# Reviewing an antibody Fv interface with HypA

The binder covered a patch of short strands and cysteine-bearing loops on the hydrogenase maturation factor HypA, where exposed backbone lies among charged and hydrophobic side chains.

Target sequence: MHEQAFIDKIIEQASAQGEIESVFLEIGELAHVPGEELVSSFRIRVSWKIDWKEIPAQVECDCGFSGHPTILERGHDHFMIECPKCKGMPVIVAGTDIKLVSVRVK

Starting Fv: VH: QVQLVQSGAEVKKPGASVKVSCKASGYTYTDIVTHWVRQAPGQGLEWMGRIGDEEVFLKYAPRLQDRVTMTRDTSTSTVYMELSSLRSEDTAVYYCARGDPENMRQYWGQGTTVTVSS VL: DVVMTQSPLSLPVTLGQPASISCKSSQSVLYSPGNTELHWFQQRPGQSPRRLIYKASNRDSGVPDRFSGSGSGTDFTLKISRVEAEDVGVYYCMQSLQNPYTFGQGTRLEIK

The predicted pose of the binder on its target:
Amino acid sequence: MHEQAFIDKIIEQASAQGEIESVFLEIGELAHVPGEELVSSFRIRVSWKIDWKEIPAQVECDCGFSGHPTILERGHDHFMIECPKCKGMPVIVAGTDIKLVSVRVK
Amino acid sequence: QVQLVQSGAEVKKPGASVKVSCKASGYTYTDIVTHWVRQAPGQGLEWMGRIGDEEVFLKYAPRLQDRVTMTRDTSTSTVYMELSSLRSEDTAVYYCARGDPENMRQYWGQGTTVTVSS
Amino acid sequence: DVVMTQSPLSLPVTLGQPASISCKSSQSVLYSPGNTELHWFQQRPGQSPRRLIYKASNRDSGVPDRFSGSGSGTDFTLKISRVEAEDVGVYYCMQSLQNPYTFGQGTRLEIK
């Protein structure tokens, strides 16, 4: 599953800091893996406390619009979006990353 | 139809600050990015930064980031660009620009001449 | 910074004849397939700049169809099929993929 590869990366990054008590994640609304699924799978693999929040998708469009896109379709490894004002293809400026923000060690 | 009207010309001494305003007339859009671009006499265009309604849409050109501040007043449909620690090389015409999603047009203000001289 | 290089810097053209302006970027300005963050601007004498073309080939509303943009990767062209007197001015390309956004040095179009 695609989420396991992301979880492997996070475990490697966090464990480099020492023995882990908790982690805090920021998971983009348009990340490769939906946040609920990623965190559920993550909790199966470790005994750590896992805190997280969703980072909204934010776009800019050549029409001048900046804000949240219309999300037409969302699945694993794909999404379809458009500008809510002009229906054009906007540039994503936030909300696609899965980020380990902080780690608390024992 | 969006029309951008900028504040008037300024003459400043080195080390001072200038604050240029850009007012949209007609109606207010809060979810439209405003860009600032300047043009020194006889020179090309230099992008200074942009401001939207959220911090993620605020971006400054790295060369100016320590001296430029962009702010908004949504109640008056006005965007401000402030440049501090002015130098003679900051002498330029300063423009604001923003799009109109309904028409796929970009509007520019009339420009504000800032002259920095001792 | 992404460097945008225009040629020629001065372009005298006979009224009614075509004109072509080149813009080369120091690195790709492609955001995604079909979405290139390369734009063209016109500045008439004594006036504010005006966007002509966005995303390499799309005309802004109200821009005459004698203006067209093309190119990909790092090489871009603005063409004017028949130059008119009102086309006198300076033309700039600009990239909006990487901070800072950067303009070319400009091409001055004049009627000879």

All structures and binding outcomes here were predicted computationally, not measured. Binder residues are labelled heavy or light and numbered sequentially along each chain; all others belong to HypA.

## Around the D62–G64 turn

After light Y54→F, the binder was predicted to bind far more loosely than the starting design. This framework tyrosine only grazed D62, and the variant could not be placed reliably. The lost hydroxyl may have supported the polar surroundings of D62, but so faint a contact hardly explains the drop.

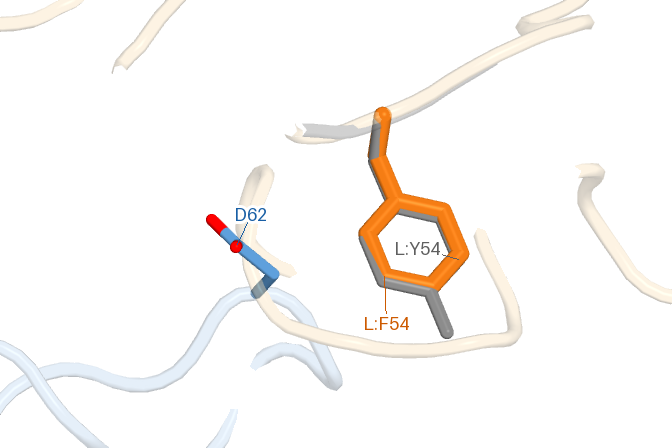
Light Y54→F overlaid on the earlier pose near D62, with the old side chain gray, the new one orange and the target blue. Dashes in these pictures mark polar contacts in a single prediction; the text counts only contacts that most of the models share.

Heavy V33→Y was a probable impairment, and a large one. In CDR-H1, the valine's backbone hydrogen-bonded to that of G64; with tyrosine, no dependable complex emerged. A bulky ring may not fit where the main chains come so close.

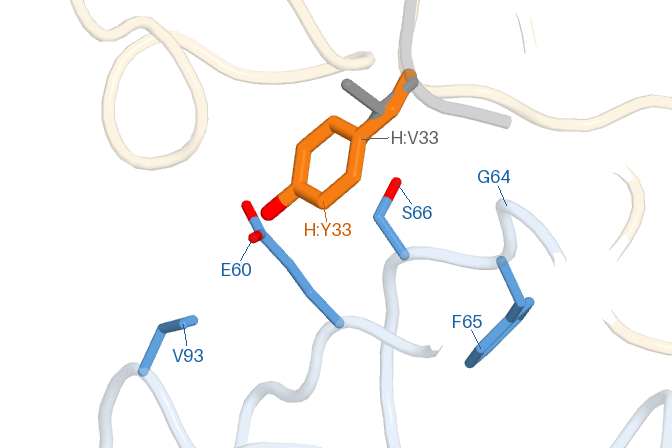
Heavy V33→Y overlaid on the earlier pose, with E60, G64 and S66.

Between the starting design and its heavy P101→Y variant, the predictions strongly preferred the former. The CDR-H3 proline rested against C63 and K85, while the tyrosine's contacts remained uncertain. Proline's compact ring restricts the backbone and plausibly shaped the loop for this surface.

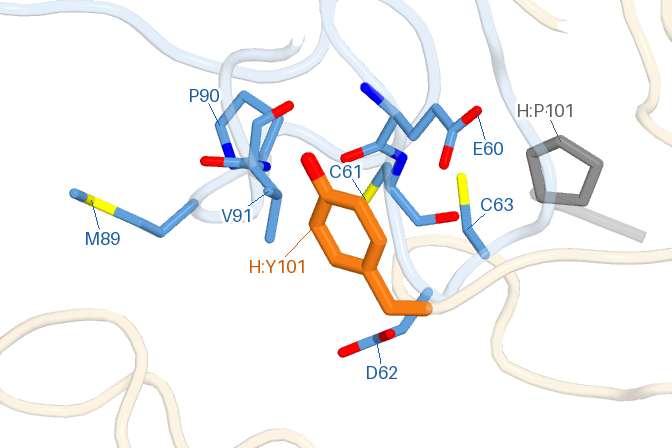
Heavy P101→Y superimposed on the earlier pose near D62, C63 and M89.

With heavy V33→R, the binder was expected to bind much less avidly. No trustworthy arrangement replaced the one bonded to G64. Nearby E60 might have welcomed a positive charge, but arginine was perhaps too long and polar for this spot.

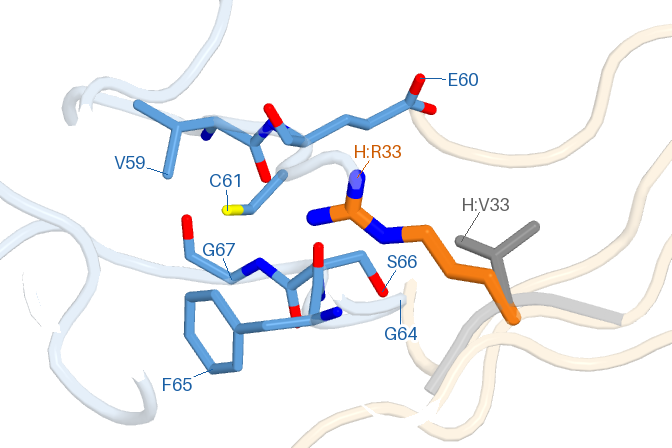
Heavy V33→R on the earlier pose, beside E60, G64 and S66.

Heavy D100→S left the predicted hold far looser. The CDR-H3 aspartate made a backbone hydrogen bond with C63, which serine could in principle also make, yet the variant found no settled position. The carboxylate may have helped organize the loop, though the contacts do not show this.

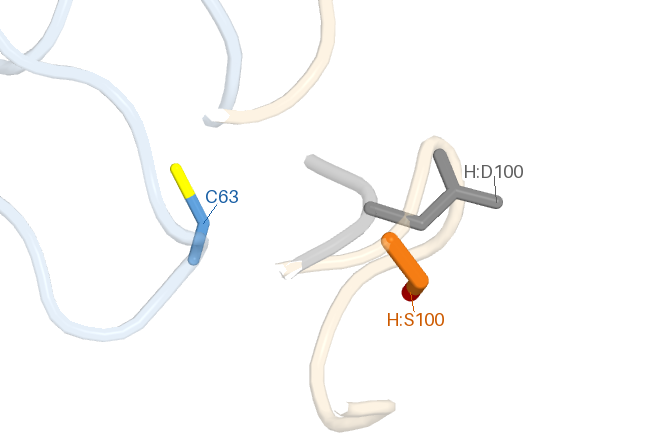
Heavy D100→S overlaid on the earlier pose at C63.

## The strand faces

In predicted binding, the heavy F57→D variant was severely impaired. The CDR-H2 phenylalanine lay across Q58, E60, S66, G67 and V93, whereas aspartate gave no credible placement. The edit presumably removed broad packing while bringing a negative charge close to E60.

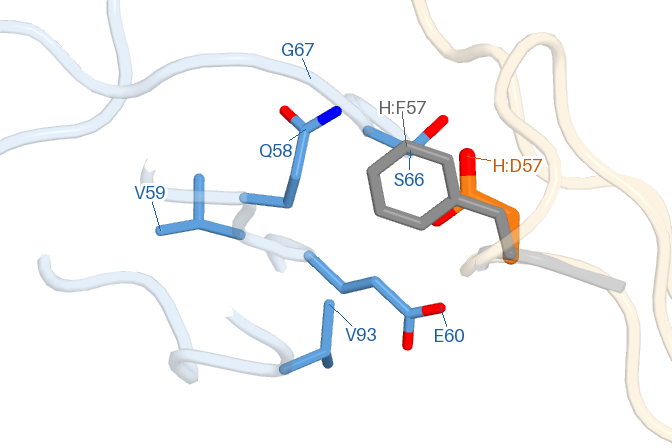
Heavy F57→D on the earlier pose, facing Q58, E60 and V93.

After heavy F57→H, modelled binding was much weaker, and the new contacts could not be established. Histidine keeps a flat ring but is smaller and more polar, suggesting that aromatic character alone did not satisfy this face.

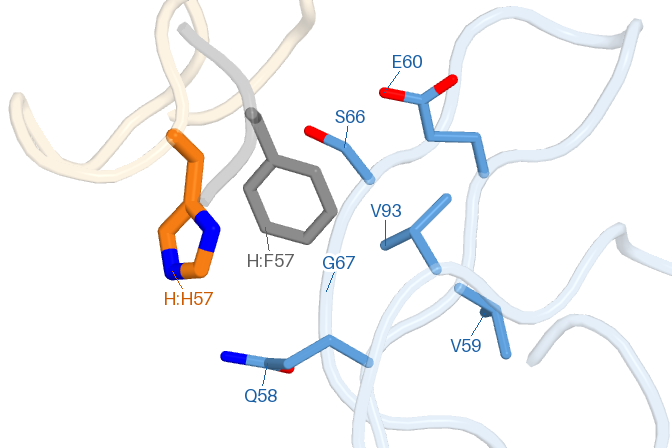
Heavy F57→H superimposed on the earlier pose near Q58, S66 and V93.

Light Y31→F amounted to a probable major impairment. The CDR-L1 tyrosine leaned on V91 and hydrogen-bonded to the backbone of I92. Phenylalanine yielded no convincing complex despite keeping the ring, which points to the hydroxyl as an anchor.

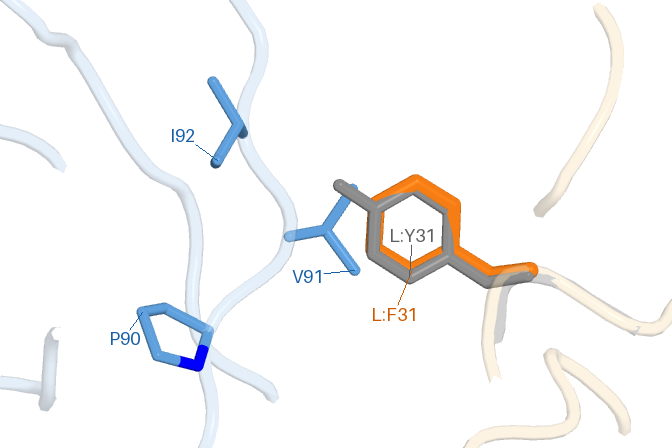
Light Y31→F on the earlier pose, with P90, V91 and I92.

## The heavy-chain loops over G64 and its neighbours

Of the starting design and the heavy I32→L variant, the better predicted binder was the variant. Both side chains sat against G64 from CDR-H1. Elsewhere, heavy Y29 gained packing against K85, and light K55 lost its salt bridge to D62. Moving the side-chain branch away from the backbone may have let the loop settle more comfortably. This became the best design so far, and the edit was carried forward.

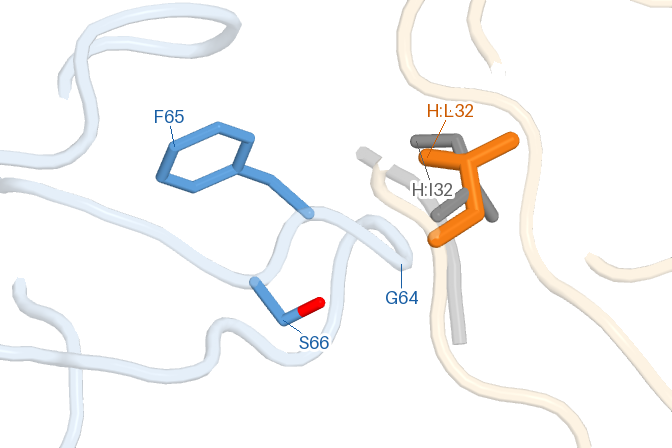
Heavy I32→L beside G64, F65 and S66.

With heavy F57→Y, the binder was predicted to bind far less avidly than the best design so far. The phenylalanine covered its earlier partners and now V59 too; the tyrosine variant could not be positioned with confidence. Its added hydroxyl may have lacked room or a hydrogen-bond partner.

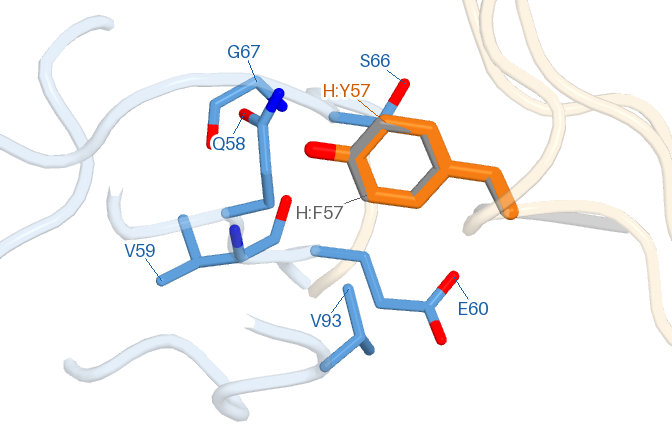
Heavy F57→Y overlaid on the earlier pose near Q58, V59 and E60.

Heavy P101→L greatly loosened the modelled hold. Proline's packing against C63 and K85 gave way to an uncertain binding mode. Since both an aliphatic and an aromatic replacement fared badly, proline's shape probably mattered more than hydrophobic bulk.

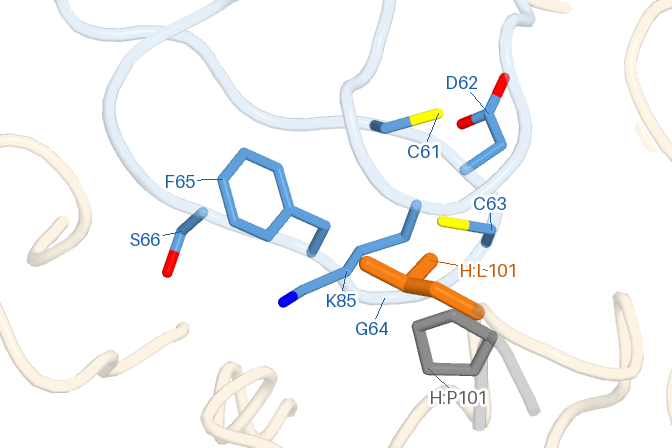
Heavy P101→L on the earlier pose, with C63, G64 and K85.

The heavy F57→T variant was impaired in computed binding. It did retain a defined pose, in which threonine merely brushed Q58 and V93, and light N35 lost a hydrogen bond to the backbone of M89. Reduced coverage of the strands is a plausible cause. The contacts do not explain why threonine cost less than the other replacements.

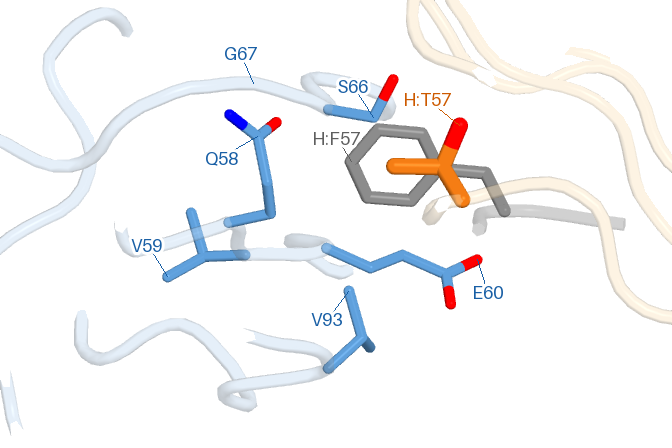
Heavy F57→T facing Q58, E60, S66 and V93.

## The surface from E60 to S66

After heavy R50→H, the binder was predicted to bind tighter. The CDR-H2 arginine had packed against E60 and formed a salt bridge with it; histidine made a hydrogen bond instead, while heavy F57 lost contact with V59. A compact partner may have satisfied the carboxylate with less crowding, or at a lower cost in shed water. The edit joined heavy I32→L in the best design so far.

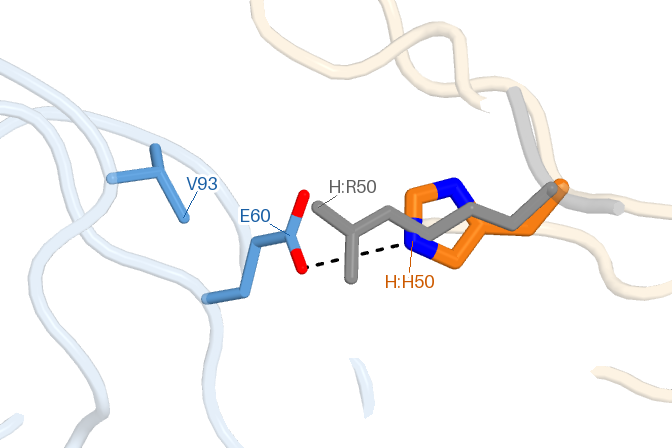
Heavy R50→H with E60 and V93.

Heavy D53→H was a probable large setback. The CDR-H2 aspartate only skimmed S66, and the variant had no reliable placement, so direct contacts leave the result unexplained. A role in shaping the loop is possible.

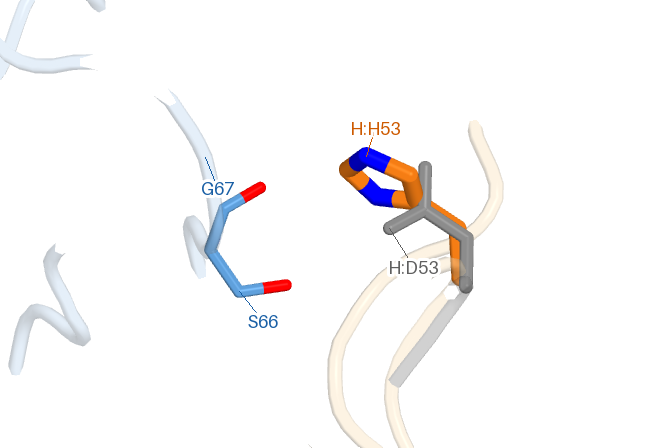
Heavy D53→H superimposed on the earlier pose near S66 and G67.

Between the best design so far and its heavy G99→D variant, the former was by far the better predicted binder. The CDR-H3 glycine lay just within reach of C63 and G64, and aspartate produced no well-defined complex. There may have been no room for a charged side chain, or the loop may have needed glycine's flexibility.

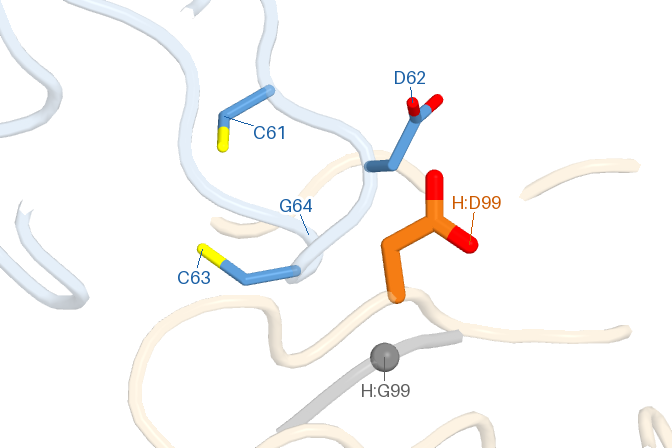
Heavy G99→D on the earlier pose, beside D62, C63 and G64.

With heavy V33→L, the binder was expected to bind more avidly. Leucine kept the backbone hydrogen bond to G64 and added packing against E60 and S66, while heavy K59 gained a salt bridge to E60. A modest nonpolar extension apparently filled space that valine left open and that tyrosine and arginine had suited poorly. The edit was kept.

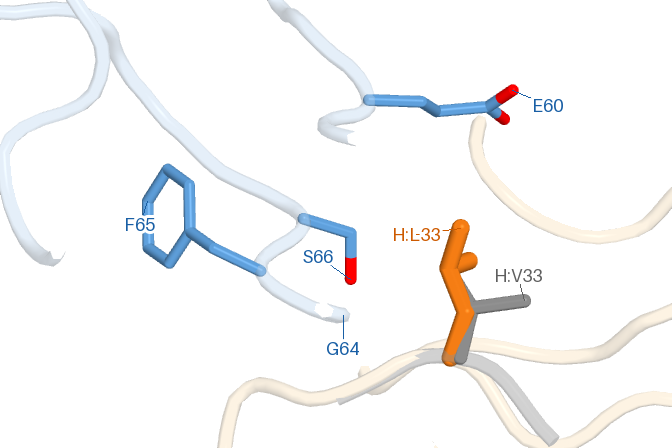
Heavy V33→L with E60, G64, F65 and S66.

## The whole interface

The best design overall combined heavy I32→L, heavy V33→L and heavy R50→H. It was predicted to bind far better than the start, with moderate confidence in the modelled interface.

Final Fv: VH: QVQLVQSGAEVKKPGASVKVSCKASGYTYTDLLTHWVRQAPGQGLEWMGHIGDEEVFLKYAPRLQDRVTMTRDTSTSTVYMELSSLRSEDTAVYYCARGDPENMRQYWGQGTTVTVSS VL: DVVMTQSPLSLPVTLGQPASISCKSSQSVLYSPGNTELHWFQQRPGQSPRRLIYKASNRDSGVPDRFSGSGSGTDFTLKISRVEAEDVGVYYCMQSLQNPYTFGQGTRLEIK

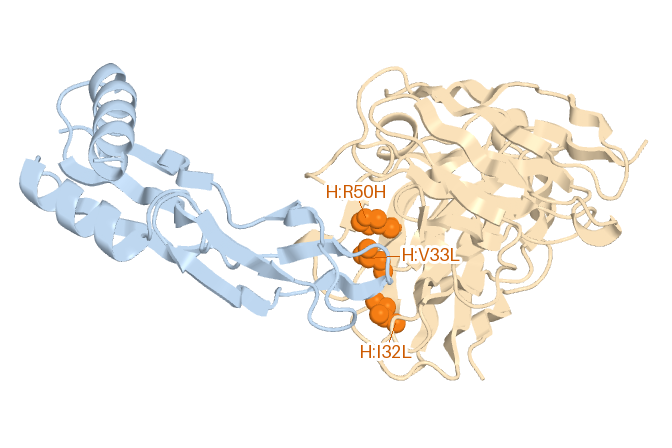
The final complex, with HypA pale blue, the binder pale orange and the side chains changed from the start as orange spheres.

The predictions favored a binder that meets HypA backbone to backbone, with heavy D31, heavy L33 and heavy D100 bonded to S66, G64 and C63, respectively. Around those bonds, they preferred leucine at heavy 32 and heavy 33, and histidine at heavy 50 as a partner for E60. They also favored retaining phenylalanine at heavy 57 across the strands, proline at heavy 101 against C63 and K85, and tyrosine at light 31 reaching the backbone of I92.

They disfavored aromatic or long charged side chains at heavy 33, more polar replacements at heavy 57, and extra bulk at heavy 101. Light Y54, heavy D53, heavy G99 and heavy D100 also appeared best left alone, although each saw only one replacement: little side-chain contact with HypA did not make a position safe to edit.